Researcher: The target is a helix-turn-helix protein from Parapedobacter.

Target sequence: MPKRIDAIIRTNLIKFRAAKRYPQRHIALVLSITQPSYNQMETGHTRISASQLYVLAKFYDVAVQLFYVEDAKLNDDYERLSEANKALQEQILNYQTITDFYIKRIKELESKGMRKRKKRRLPMGGRPPANGQR

Starting minibinder: SLDEPVPEPEVEALAQRLMDELGLPPANRRFVEMLMREYREENGGEPTQQNVDDIKEVIIVLAESQQ

Backbone model:
């Protein structure tokens, strides 16, 4: 493997693991090697094989060619989209929490209104609530 | 010997033969050509037979990954 391509592969190994926040021992288990052996691949002391990159490509769910490409633009675009997606998901969860709060409050007010109508009906012969809500 | 440079016409013909034999898409040909250029730059000359054999291993993995 050309030395410049080996450096690209090493950079991508570090980037993909860091993006998932996996420790090196996790990737070592995926490759069925020791953590020190994997560390030697990330530091450039041991070359990773094409077959090992295929295993990692399957694990990361990416095309194996992505390890061989110096693609700061594509990696940056992926990271930006991933961060935006995470922020949107957090906003959705926040709106769901607020919506759940208001749904519970509406149900409480509806239950109180139903209890008011029930009390008025029983004593007053079941007259409907005051008009103005129609 | 595995350390001897492969002449440029043989390198280009071999790259095309490998692509044809393995049925690889055109994008993989450009990947092979990129590896050949990186070896030329590193060696200050054509790829060695060992370099070509190493490229063959990568191409086989690429072909398997696309099946």
């Amino acid at each position: 493997m050309p030395k410049r391509i080996d450096a690209i592969i090493r950079t991508n190994l570090i980037k993909f693991r860091a993006a998932k926040r996996y420790p090196q021992r996790h990737i070592a288990l995926v490759l069925s090697i020791t953590q020190p052996s994997y560390n030697q691949m990330e530091t450039g002391h041991t070359r990773i094989s094409a077959s090992q990159l295929y295993v990692l490509a399957k694990f990361y769910d990416v095309a194996v060619q992505l390890f061989y490409v110096e693609d700061a633009k594509l990696n940056d675009d992926y990271e930006r989209l991933s961060e935006a997606n995470k922020a949107l998901q957090e906003q959705i969860l926040n709106y769901q929490t607020i919506t759940d709060f208001y749904i519970k409050r509406i149900k409480e007010l509806e239950s109180k209104g139903m209890r008011k109508r029930k009390k008025r009906r029983l004593p007053m012969g079941g007259r409907p609530p005051a008009n103005g809500q129609r | 010997s595995l350390d001897e440079p492969v002449p440029e016409p043989e390198v280009e013909a071999l790259a095309q033969r490998l692509m044809d034999e393995l049925g690889l898409p055109p994008a993989n040909r450009r990947f092979v050509e990129m590896l050949m250029r990186e070896y030329r730059e590193e060696n200050g000359g054509e790829p060695t037979q060992q370099n070509v054999d190493d490229i063959k291993e990568v191409i086989i993995v690429l072909a398997e990954s696309q099946q």

Modeller: All structures and binding effects here are predicted by computation, not measured in a laboratory.

Researcher: The first round is Q50R, in the binder's third helix, where Q50 has no steady target contact. Would one anticipate weaker binding?

Modeller: No, better binding is anticipated, and Q50R becomes the template. R50 only grazes target R47, which hardly explains the gain. Elsewhere, binder F31, E42 and E57 gain packing against target Q65, P2 and A50 respectively, while binder M34 leaves target I5.

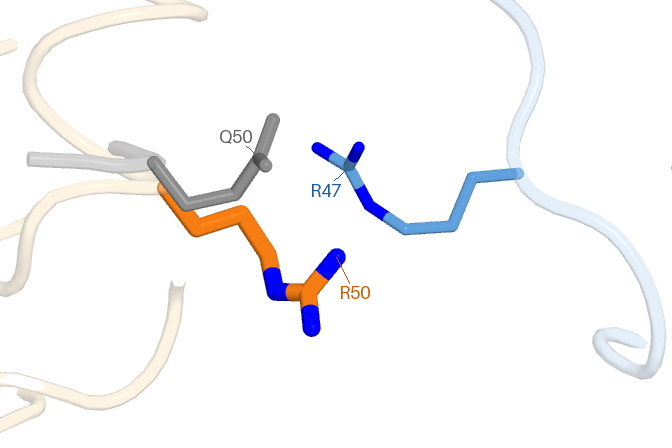
Q50R beside target R47, with the old binder overlaid on the new pose; in close-ups the old side chain is gray, the new one orange and target residues blue. Each close-up shows one of several predicted models, with close polar atoms joined by dashes; only those that persist from model to model count as bonds in the text.

Researcher: Binder D54, one turn along, forms a salt bridge with target R47. Is D54F worth synthesizing for tighter binding?

Modeller: No, it is predicted to bind far worse, with no reliable placement on the target. Phenylalanine removes the negative charge that probably anchors this helix to R47.

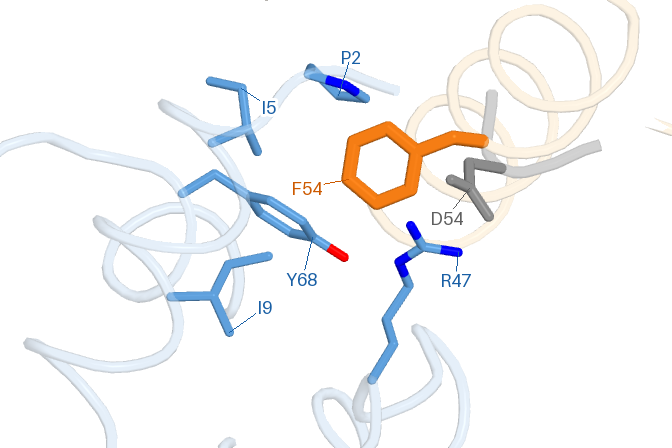
D54F with target P2, I5, I9, R47 and Y68.

Researcher: Binder V61, also in the third helix, packs against target A50, Y54 and V64. Is V61Y a stronger binder than the template?

Modeller: No, it is predicted to be much weaker, and its pose is uncertain. Valine seems to fit a small hydrophobic patch with too little room for an aromatic ring.

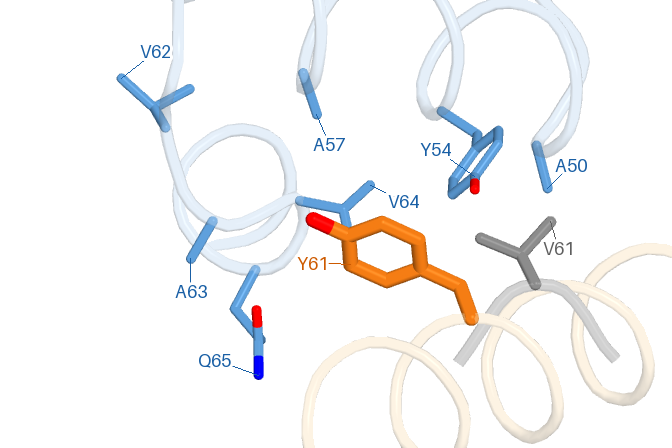
V61Y with nearby target residues, including A50, Y54 and V64.

Researcher: Binder V58 lightly brushes target A50 and Y68. Does binding go down after V58A?

Modeller: Yes, predicted binding drops sharply, and no convincing complex emerges. Such light contacts explain little, though the two lost methyl groups may also support the binder's own core.

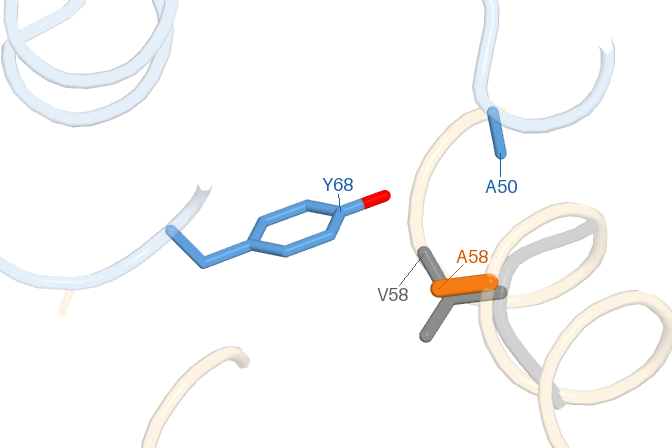
V58A with target A50 and Y68.

Researcher: Back to binder V61, against target A50, Y54 and V64. How would V61E change engagement?

Modeller: Modelled engagement weakens greatly, leaving no dependable pose. Burying a charge there is probably costly. Together with tyrosine, this suggests the site needs something both compact and nonpolar.

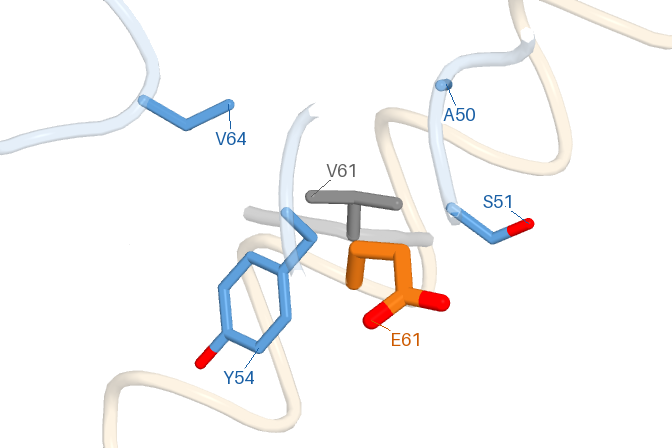
V61E with target A50, S51, Y54 and V64.

Researcher: Binder E57 packs against target A50 and hydrogen-bonds to the backbone of A50 and S51, as well as the S51 side chain. Does E57L gain or lose affinity?

Modeller: It loses a great deal of predicted affinity and cannot be placed with confidence. Those target residues lie at the start of a helix, where exposed backbone NH groups suit a carboxylate. Leucine cannot accept their hydrogen bonds.

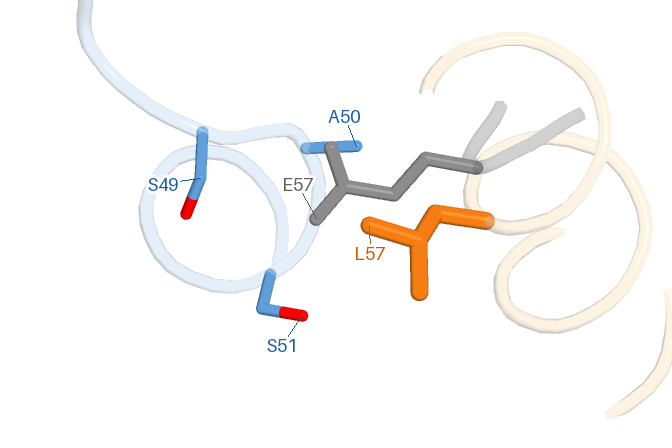
E57L with target S49, A50 and S51.

Researcher: Binder R50 just reaches target R47. Would one anticipate R50K to bind less well than the template?

Modeller: Yes, weaker binding is anticipated. K50 puts its positive charge near R47, but arginine is positive too, so repulsion alone is an incomplete explanation. Arginine's flat, diffusely charged tip may sit against another arginine more comfortably.

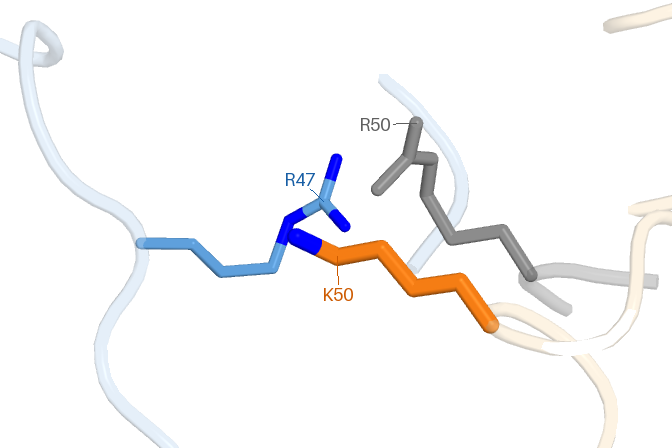
R50K with target R47.

Researcher: In the binder's second helix, L35 packs against target I5 and Y68. Is L35N worth making?

Modeller: No, binding is expected to be far worse, and the docking becomes unreliable. Asparagine is similar in size but polar, which likely makes it a poor partner for these hydrophobic surfaces.

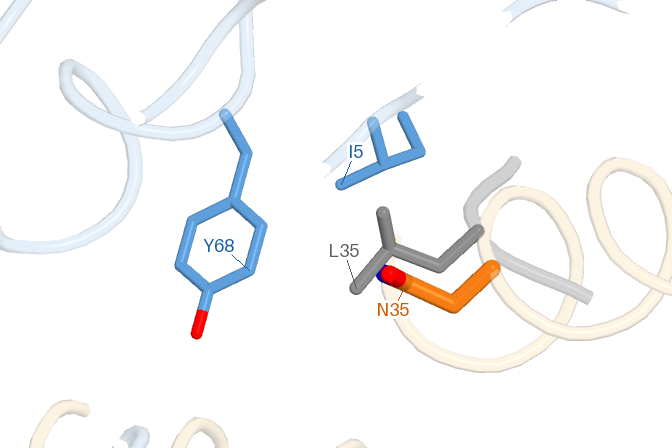
L35N overlaid on the earlier design's pose, with target I5 and Y68.

Researcher: Binder E57 still hydrogen-bonds to target A50 and S51. Is E57T stronger than the template?

Modeller: No, it is predicted to be much weaker, without a credible pose. Threonine can form hydrogen bonds, but probably lacks the reach and negative charge this spot calls for.

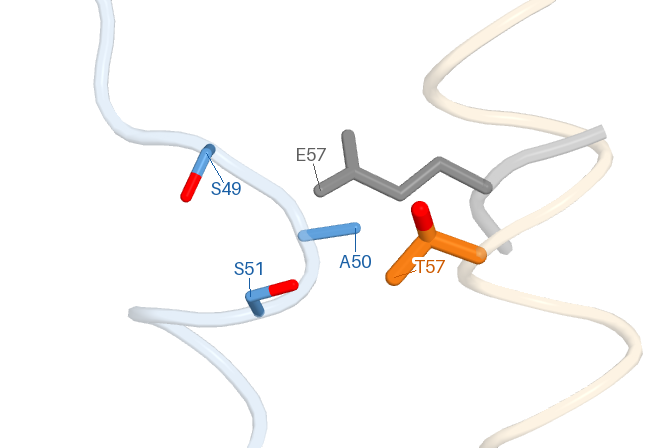
E57T with target S49, A50 and S51.

Researcher: Binder M34, in the second helix, now has no consistent target contact. Does binding fall after M34Y?

Modeller: No, predicted binding rises, so M34Y joins Q50R in the template. Y34 hydrogen-bonds to the backbone of target Y68. Its ring likely holds the hydroxyl out to a partner that methionine cannot use.

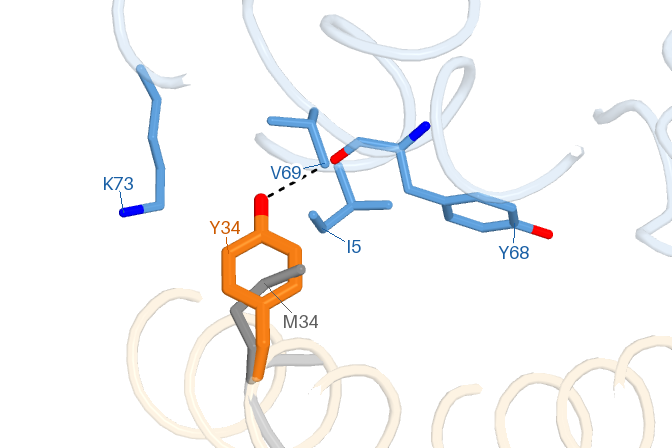
M34Y with target I5, Y68, V69 and K73.

Researcher: Binder R30, a turn earlier, also lacks a steady contact. How would R30A change engagement?

Modeller: Predicted engagement is far weaker, with no trustworthy arrangement of the pair. The contacts do not explain this.

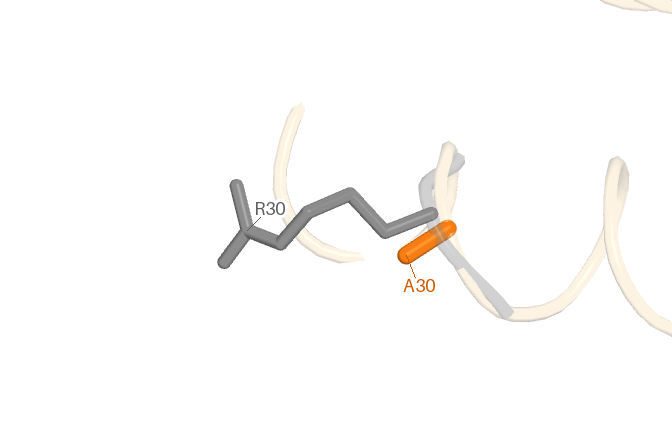
R30A, with no target residue close enough to draw.

Researcher: Binder E42 packs against target K3 and hydrogen-bonds to the backbone of target R4. Does E42Y gain or lose affinity?

Modeller: It loses predicted affinity, even though Y42 packs against R4 and hydrogen-bonds to it, and binder Y34 and L35 gain contact with target I5. A negative charge beside the positive K3 and R4 may be worth more than the extra packing.

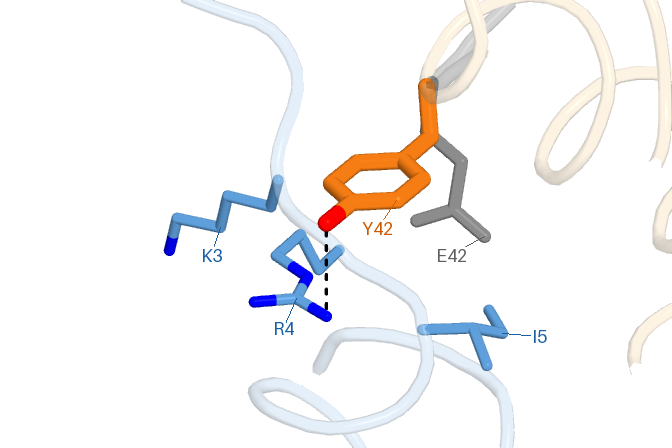
E42Y with target K3, R4 and I5.

Researcher: Binder E57 keeps its hydrogen bonds and now packs against target S49 as well as A50. Would one anticipate weaker binding from E57R?

Modeller: Yes, far weaker binding is anticipated, with no well-defined pose. Arginine donates hydrogen bonds where an acceptor appears necessary. All three replacements point to a need for the carboxylate.

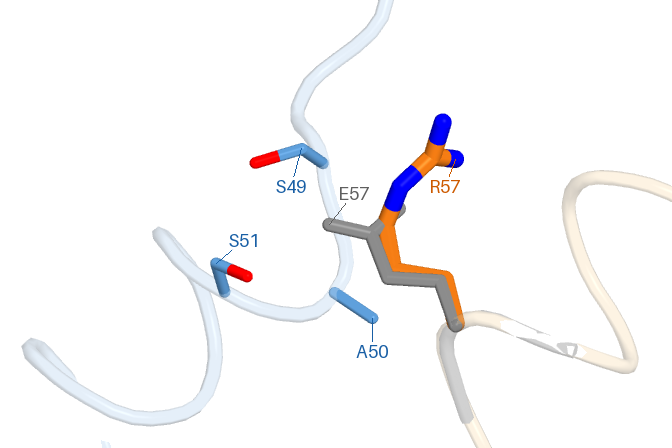
E57R overlaid on the earlier design's pose, with target S49, A50 and S51.

Researcher: Binder I55, in the third helix, makes no regular contact with the target. Is I55L worth synthesizing?

Modeller: No, it is predicted to bind much worse, and its position on the target is unresolved. No lost contact accounts for that; perhaps moving the side chain's branch disturbs packing between the binder's helices.

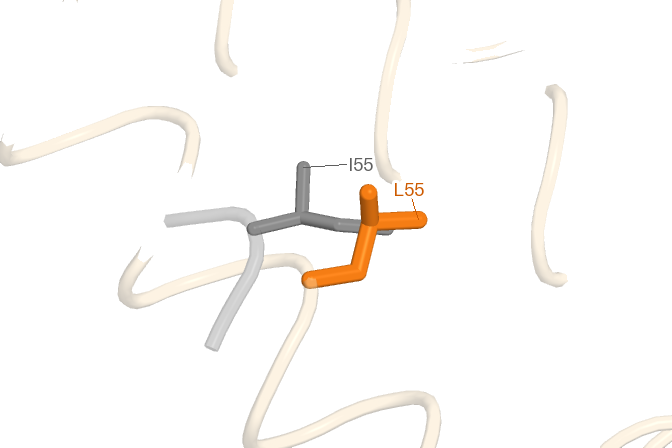
I55L, with no target residue near enough to show.

Researcher: Binder F31, in the second helix, rests against target Q65 and Y68. Is F31Y a stronger binder?

Modeller: No, the prediction is far weaker binding and an uncertain complex. Only a hydroxyl is added, so the ring may sit where that group finds neither room nor a partner.

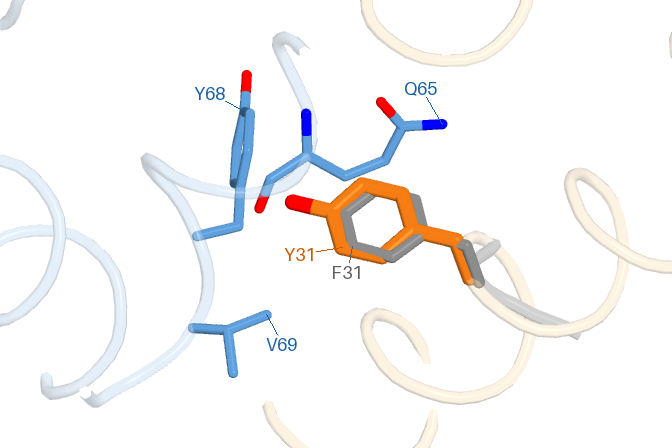
F31Y overlaid on the earlier design's pose, with target Q65, Y68 and V69.

Researcher: Binder E38, in the same helix, forms a salt bridge with target R4 and packs against target I5. Does binding go down after E38K?

Modeller: No, it is predicted to go up, and E38K enters the template. K38 still packs against I5, while binder E42 leaves target K3 to pack against R4 and take over the salt bridge. Removing one of two neighbouring acids may let the other pair better with R4.

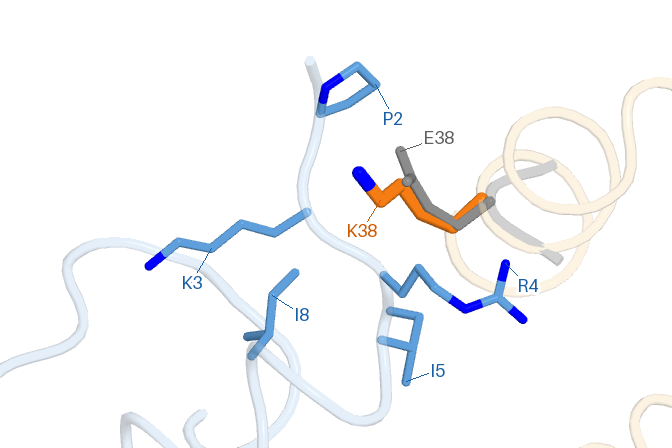
E38K with target P2, K3, R4, I5 and I8.

Researcher: Binder R30 still has no steady target contact. How would R30A change engagement on this template?

Modeller: Predicted engagement is about the same, so the template keeps R30. A30 makes no lasting contact either. The earlier large loss came before E38K, which suggests that the effect depends on the background, possibly through overall charge.

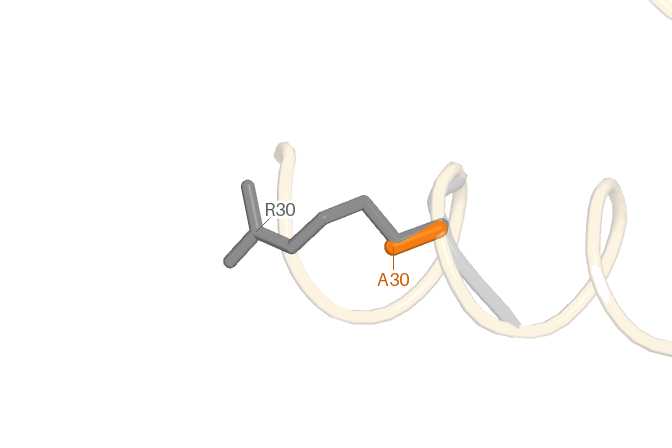
R30A on the E38K template, with no target residue close enough to draw.

Researcher: Which design is best overall?

Modeller: Q50R+M34Y+E38K, which has a confidently modelled interface and is predicted to bind far better than the start.

Final sequence: SLDEPVPEPEVEALAQRLMDELGLPPANRRFVEYLMRKYREENGGEPTQRNVDDIKEVIIVLAESQQ

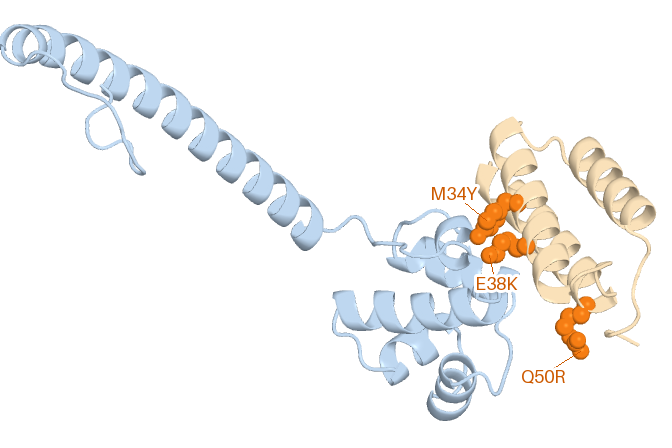
The final complex, with the target pale blue, the binder pale orange and side chains that differ from the start as orange spheres.

Researcher: What does this target want from a binder?

Modeller: The predictions favor two helices presenting closely fitted hydrophobic residues alongside well-placed acids. On the binder's third helix, that means D54 for target R47, E57 for the helix start at target A50 and S51, and compact, nonpolar V58 and V61 for target Y68 and the patch around Y54. Arginine does better than glutamine or lysine at binder position 50.

On the second helix, they favor F31 and L35 against target Y68, with Y34 reaching its backbone, K38 against target I5, and E42 paired with target R4.

They argue against removing the acids at binder positions 42, 54 and 57, adding polarity at 31 or 35, shrinking 58, or putting bulk or charge at 61. Even binder residues without steady target contacts, such as I55 and, in some backgrounds, R30, are best not treated as free to change.